# Fitting a two-helix minibinder to KstR2

How does a binder cover a surface where greasy side chains lie among charged ones? Burying hydrocarbon is generally favourable, but a charge stripped of water needs a polar partner in return. This largely helical site on KstR2, a bacterial HTH-type transcriptional repressor, poses that problem to a 66-residue minibinder.

The target sequence is: MTPKKRQTRERICQCAWELFIEQGFEATSTRDIAKAAGIANGTLFSHFSNKEELLKALMLELIAGVISEAQSSDDFEQPKLKMQHYARHLYGFYLQHVEFSKTLLQGLIWQGAFFDEQIRQFKELLFTCAPQYDAVRATIMMDCYFMTLVEGLNVPNPDADTLVKRLSAKLALL

The starting binder is: NRKLLAILRVYTDEFRRVARSIFRQIEESGGSDPKRTAKLRRWLASLRAGFVARARTIRELIRRNQ

All structures and binding outcomes here are computer predictions, not measurements. Each mutant is made from, and compared with, the best design so far, called the template. Mutations always belong to the binder.

## W43T and R54K

Is the W43T/R54K mutant predicted to bind worse than the template? Yes, worse. On binder helix 2, W43 rests against target L105 and Q106, while R54 forms a salt bridge with target D143. The mutant cannot be placed reliably, so its contacts are unknown. Threonine gives up a broad aromatic surface, and lysine keeps the charge with a different geometry, but their effects cannot be separated.

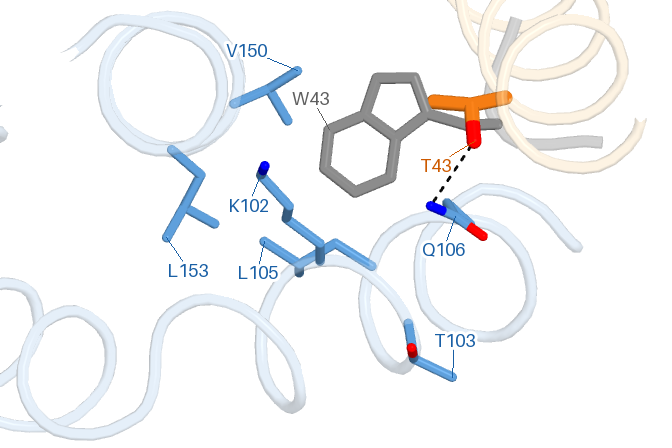
W43T is shown with the old side chain in gray, the new one in orange and target residues, including L105, Q106 and V150, in blue. Only one of the repeated predictions is pictured each time, with dashes for its possible hydrogen bonds; the text counts only contacts that most of the models share.

## A6L and K39I

How would you characterise the effect of A6L with K39I? Neutral: predicted binding is about the same. On helix 1, leucine turns A6's glancing contact with target L173 into proper packing. On helix 2, K39 grazes target E26 and Q106, whereas isoleucine settles against Q106. The closer contacts bring no net gain, and neither mutation is kept.

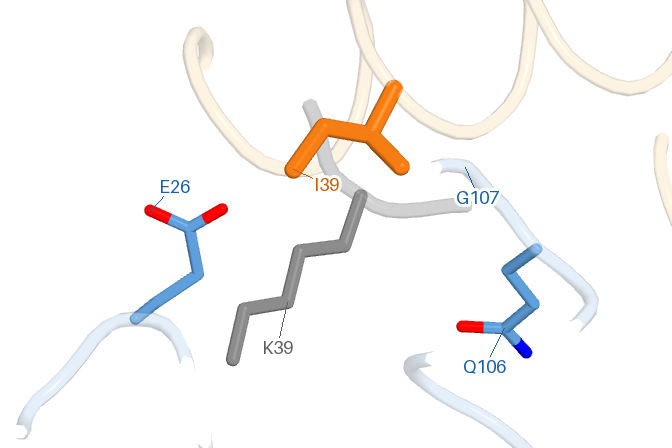
K39I is shown near target E26, Q106 and G107.

## G50Q

Does G50Q leave the target more firmly bound in the model? No, about as firmly. G50, on helix 2, has no lasting target contact, and glutamine only brushes target W110 and F146, perhaps too lightly to matter. The template stays.

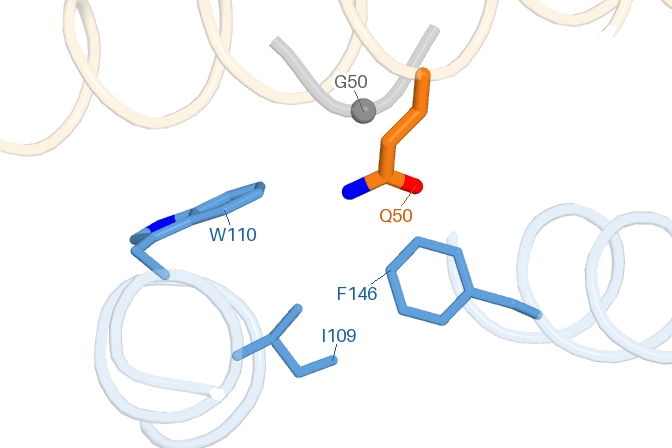
G50Q appears with target I109, W110 and F146.

## E14I

What is E14I likely to do to binding? Next to nothing, by prediction. E14, on helix 1, lies against target M147 and pairs with target K170, but also sits near the like-charged target E151. Isoleucine contacts M147 and E151 without a charge. Losing an attraction and a repulsion together may balance out, and E14 remains.

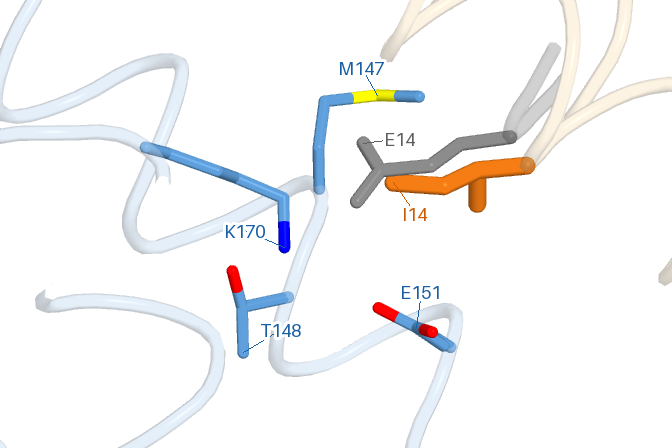
E14I is drawn among target M147, E151 and K170.

## G50N

Is G50N expected to bind worse than the template? No, they are comparable. Unlike glycine, asparagine packs against target W110, and binder R54 gains contact with target M147. These additions do not translate into an advantage, so glycine stays.

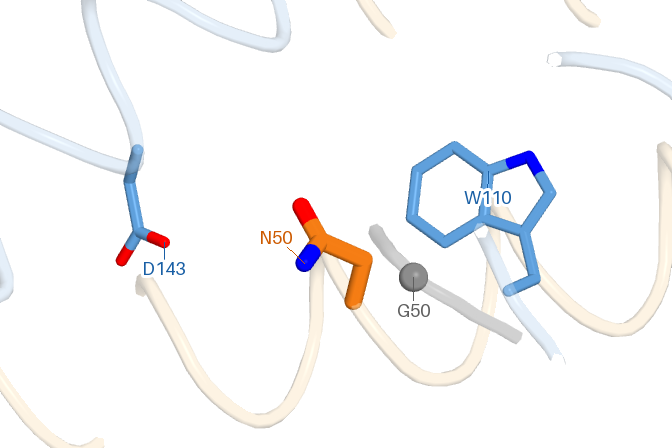
G50N is shown with target W110 and D143.

## A6I

What effect does A6I have on modelled binding? A neutral one. Isoleucine leans on target L173, which alanine scarcely reaches, while binder R17 comes near the similarly positive target R166. Repulsion could offset the packing, or the packing may simply be worth little. The template is unchanged.

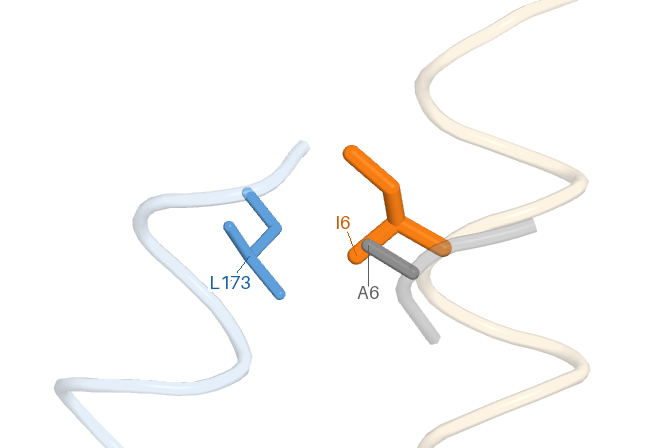
A6I appears beside target L173.

## Q25H

Is the target predicted to be held more firmly with Q25H? No, less firmly. Q25, on helix 1, hydrogen-bonds to target N154. A rigid histidine ring may not reproduce the flexible amide's reach, although no dependable bound structure is available to confirm this. The mutation is dropped.

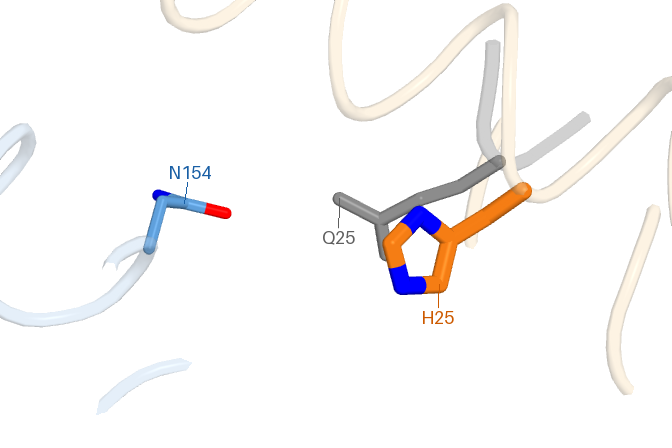
Q25H is drawn with target N154.

## K3L

What is K3L likely to do to predicted binding? Diminish it. K3, near the start of helix 1, packs against target L173. Leucine might seem a natural partner for another leucine, yet the mutant's placement is uncertain and the contacts do not explain the loss. Lysine stays.

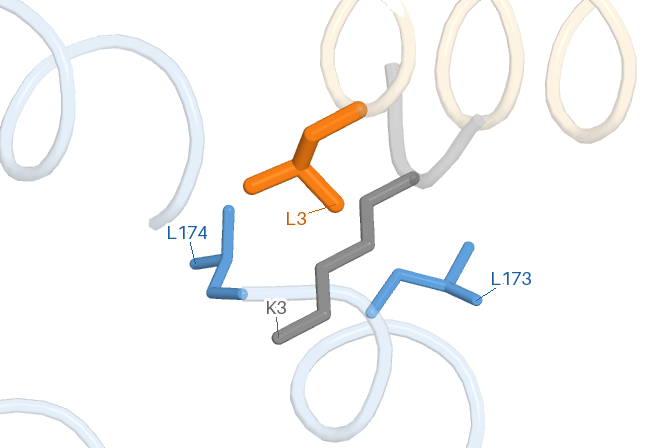
K3L is shown near target L173 and L174.

## A6T

Does A6T bind worse than the template in the model? No, they are comparable. Threonine meets target L173 more fully than alanine does, as leucine and isoleucine also do. Binder position 6 appears tolerant, with little to gain from added bulk, and alanine remains.

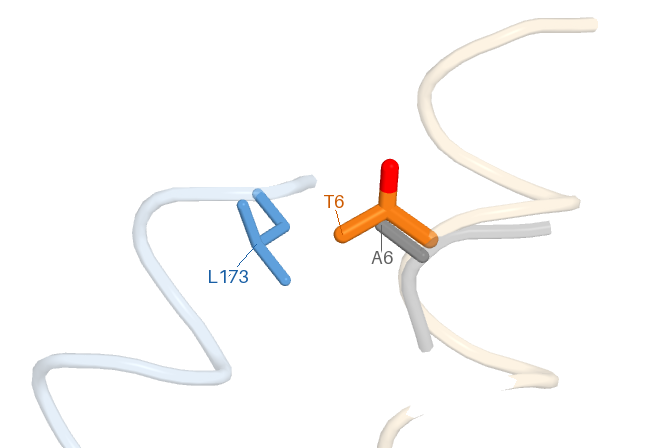
A6T appears next to target L173.

## V10A and Y11Q

How would you characterise V10A together with Y11Q? Favourable: predicted binding improves, and this mutant becomes the template. Both positions lie on helix 1, where alanine retains valine's contact with target K170. Y11 hydrogen-bonds to the backbone of target I140 and lies against target D143 and C144. Q11 instead hydrogen-bonds to the D143 backbone and to K170, while touching target C144 and M147.

A slim amide that both donates and accepts hydrogen bonds plausibly suits this mixed patch. Because the mutations arrive together, however, neither can take sole credit.

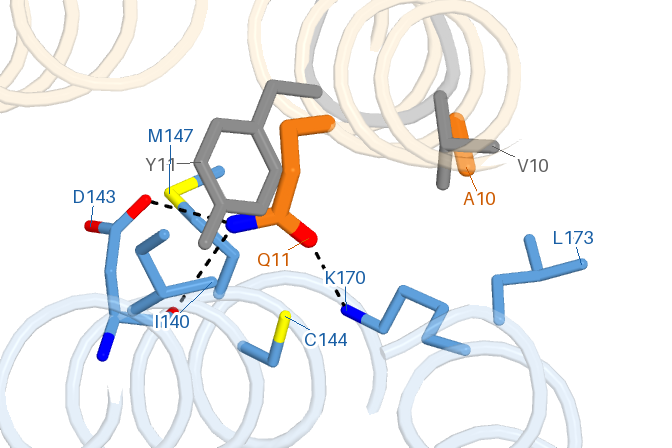
V10A and Y11Q are shown with target I140, D143, C144, M147 and K170.

## K3I and V18M

Do K3I and V18M give a firmer predicted hold on the target? No, a looser one. On helix 1, position 3 shifts its contact from target L173 to L174, while methionine keeps V18's partners, target V150 and E151. Binder K39 gains a salt bridge to target E99, but Q11 loses both hydrogen bonds and A10 leaves target K170. Those losses may explain the result, and neither mutation is kept.

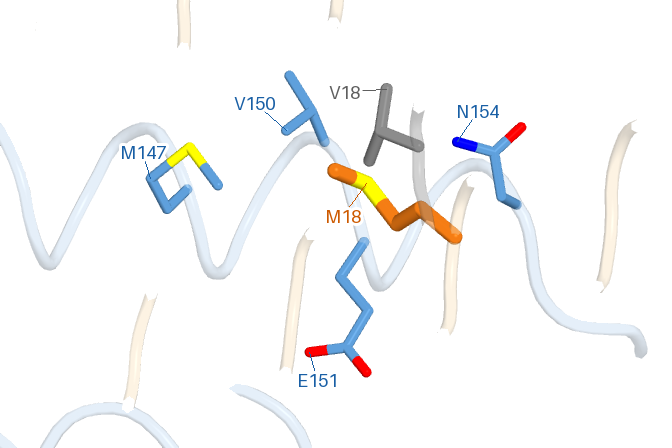
V18M is drawn among target M147, V150, E151 and N154.

## I7W and E14D

What are I7W and E14D likely to do to binding? They are predicted to diminish it greatly. In the template's helix 1, I7 nestles against target L173 and L174, and E14 forms its salt bridge with target K170. No trustworthy arrangement emerges for the mutant. Tryptophan may be too bulky, or the shorter aspartate may miss K170 while still repelling target E151. The template stands.

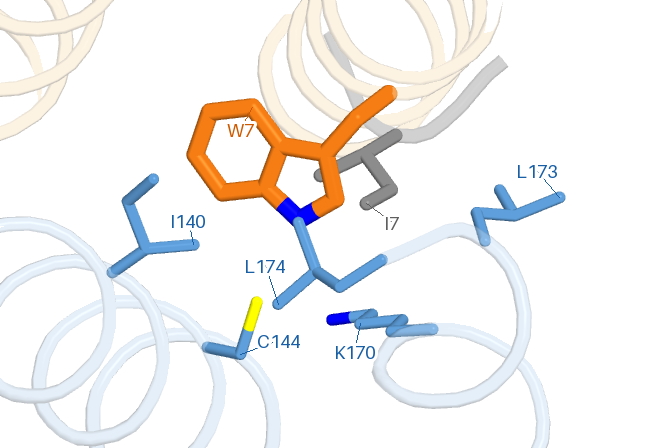
I7W appears with target I140, C144, K170, L173 and L174.

## Q11V

Is Q11V predicted to bind worse than the template? Yes, worse. Valine's side chain cannot make glutamine's hydrogen bonds to target K170 and the D143 backbone, and has less reach toward target C144 and M147. This suggests that polarity or length matters here, though the mutant's bound position is unresolved. Q11 stays.

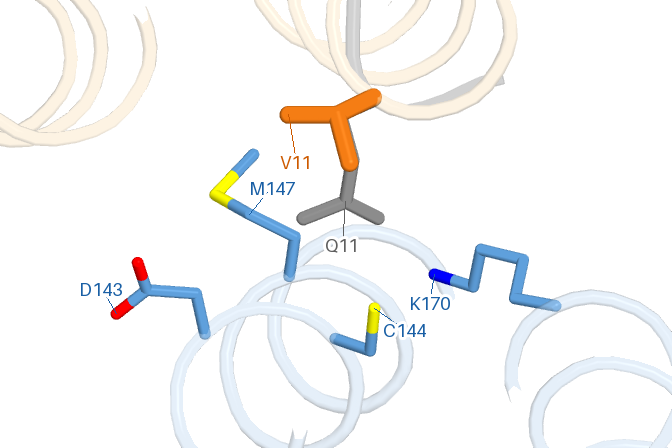
Q11V is shown with target D143, C144, M147 and K170.

## I7L

What effect does I7L have on computed binding? A favourable one, making this the new template. Isoleucine contacts target L173 and L174, whereas leucine reaches target C144, K170 and L173. Binder L4, A6 and T57 also gain contacts with target L174, L173 and I140, respectively. In exchange, A10 loses target K170, and Q11 loses target M147 and its bond to the D143 backbone.

The two side chains are isomers, so shape is the likely cause. Branching farther from the backbone may let the helix seat differently.

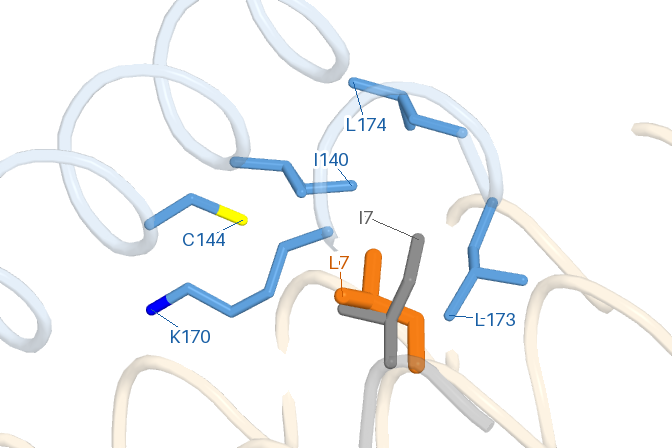
I7L is drawn among target C144, K170, L173 and L174.

## A10V

Does A10V leave the target more firmly bound in the model? Yes, more firmly, and it is carried forward. A10 has no persistent target contact in this template. Restoring valine recovers packing with target K170, probably along the lysine's hydrocarbon stem, and binder W43 gains contacts with target F146 and V150. This hints that Y11Q drives the earlier paired gain, although position 7 now differs.

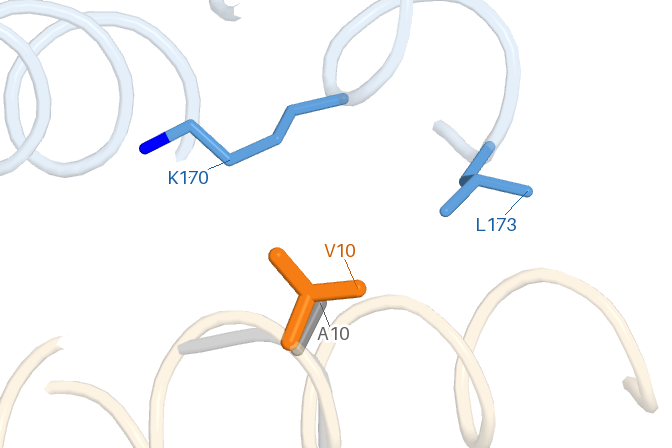
A10V appears beside target K170 and L173.

## R54S

What is R54S likely to do to binding? It is predicted to enhance it, and the mutation is kept. On helix 2, serine replaces arginine's salt bridge to target D143 with a hydrogen bond, still packing against that residue. Binder Q11 and E14 both gain contact with target M147, while W43 loses target F146. The smaller side chain may let the binder settle closer while still giving the aspartate a polar partner.

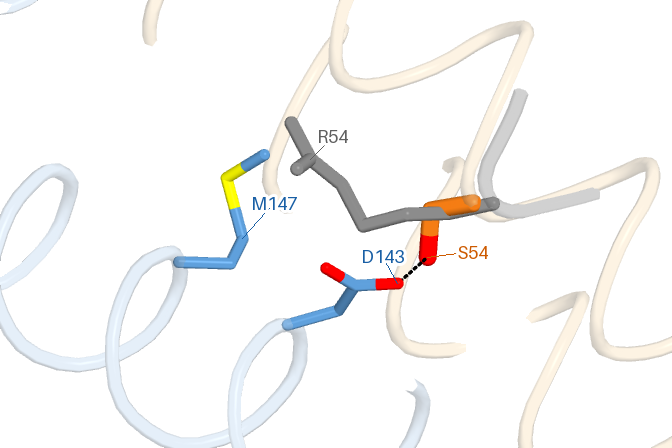
R54S is shown with target D143 and M147.

## The resulting design

The best design carries I7L, Y11Q and R54S, and its predicted binding is far better than that of the start, with a confidently modelled interface.

Its sequence is: NRKLLALLRVQTDEFRRVARSIFRQIEESGGSDPKRTAKLRRWLASLRAGFVASARTIRELIRRNQ

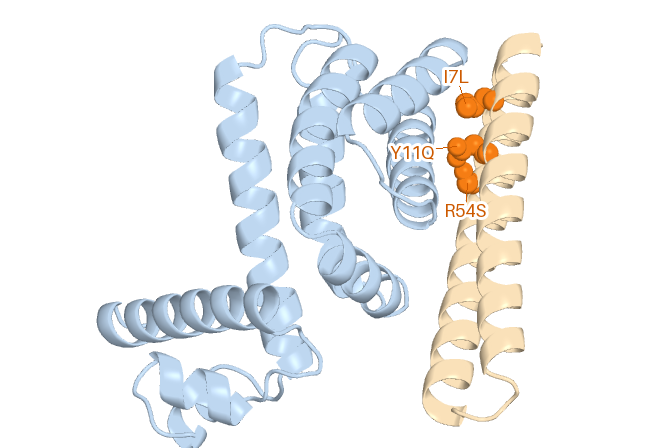
The whole complex shows the target in pale blue and the binder in pale orange, with side chains that differ from the start as orange spheres.

## What KstR2 wants from a binder

The predictions favour moderately sized hydrophobic residues beside well-placed polar ones. On binder helix 1, that means leucine at 7 against target C144 and L173, valine at 10 against target K170, and glutamine at 11 to hydrogen-bond with that lysine. On helix 2, a small hydroxyl at 54 suits target D143 better than arginine does.

In the model, binder V18, W43 and L47 cover target V150, and binder T57, I58 and L61 cover target I140. Binder E14, R17, K39 and R64 pair with target K170, E151, E26 and D134, respectively, though none of these bridges is shown to be essential. Binder positions 6 and 50 tolerate the larger residues tried without benefit.

The predictions argue against leucine at 3, valine at 11 and histidine at 25. They also disfavour W43T with R54K, K3I with V18M, and especially I7W with E14D, with the blame in each pair unresolved.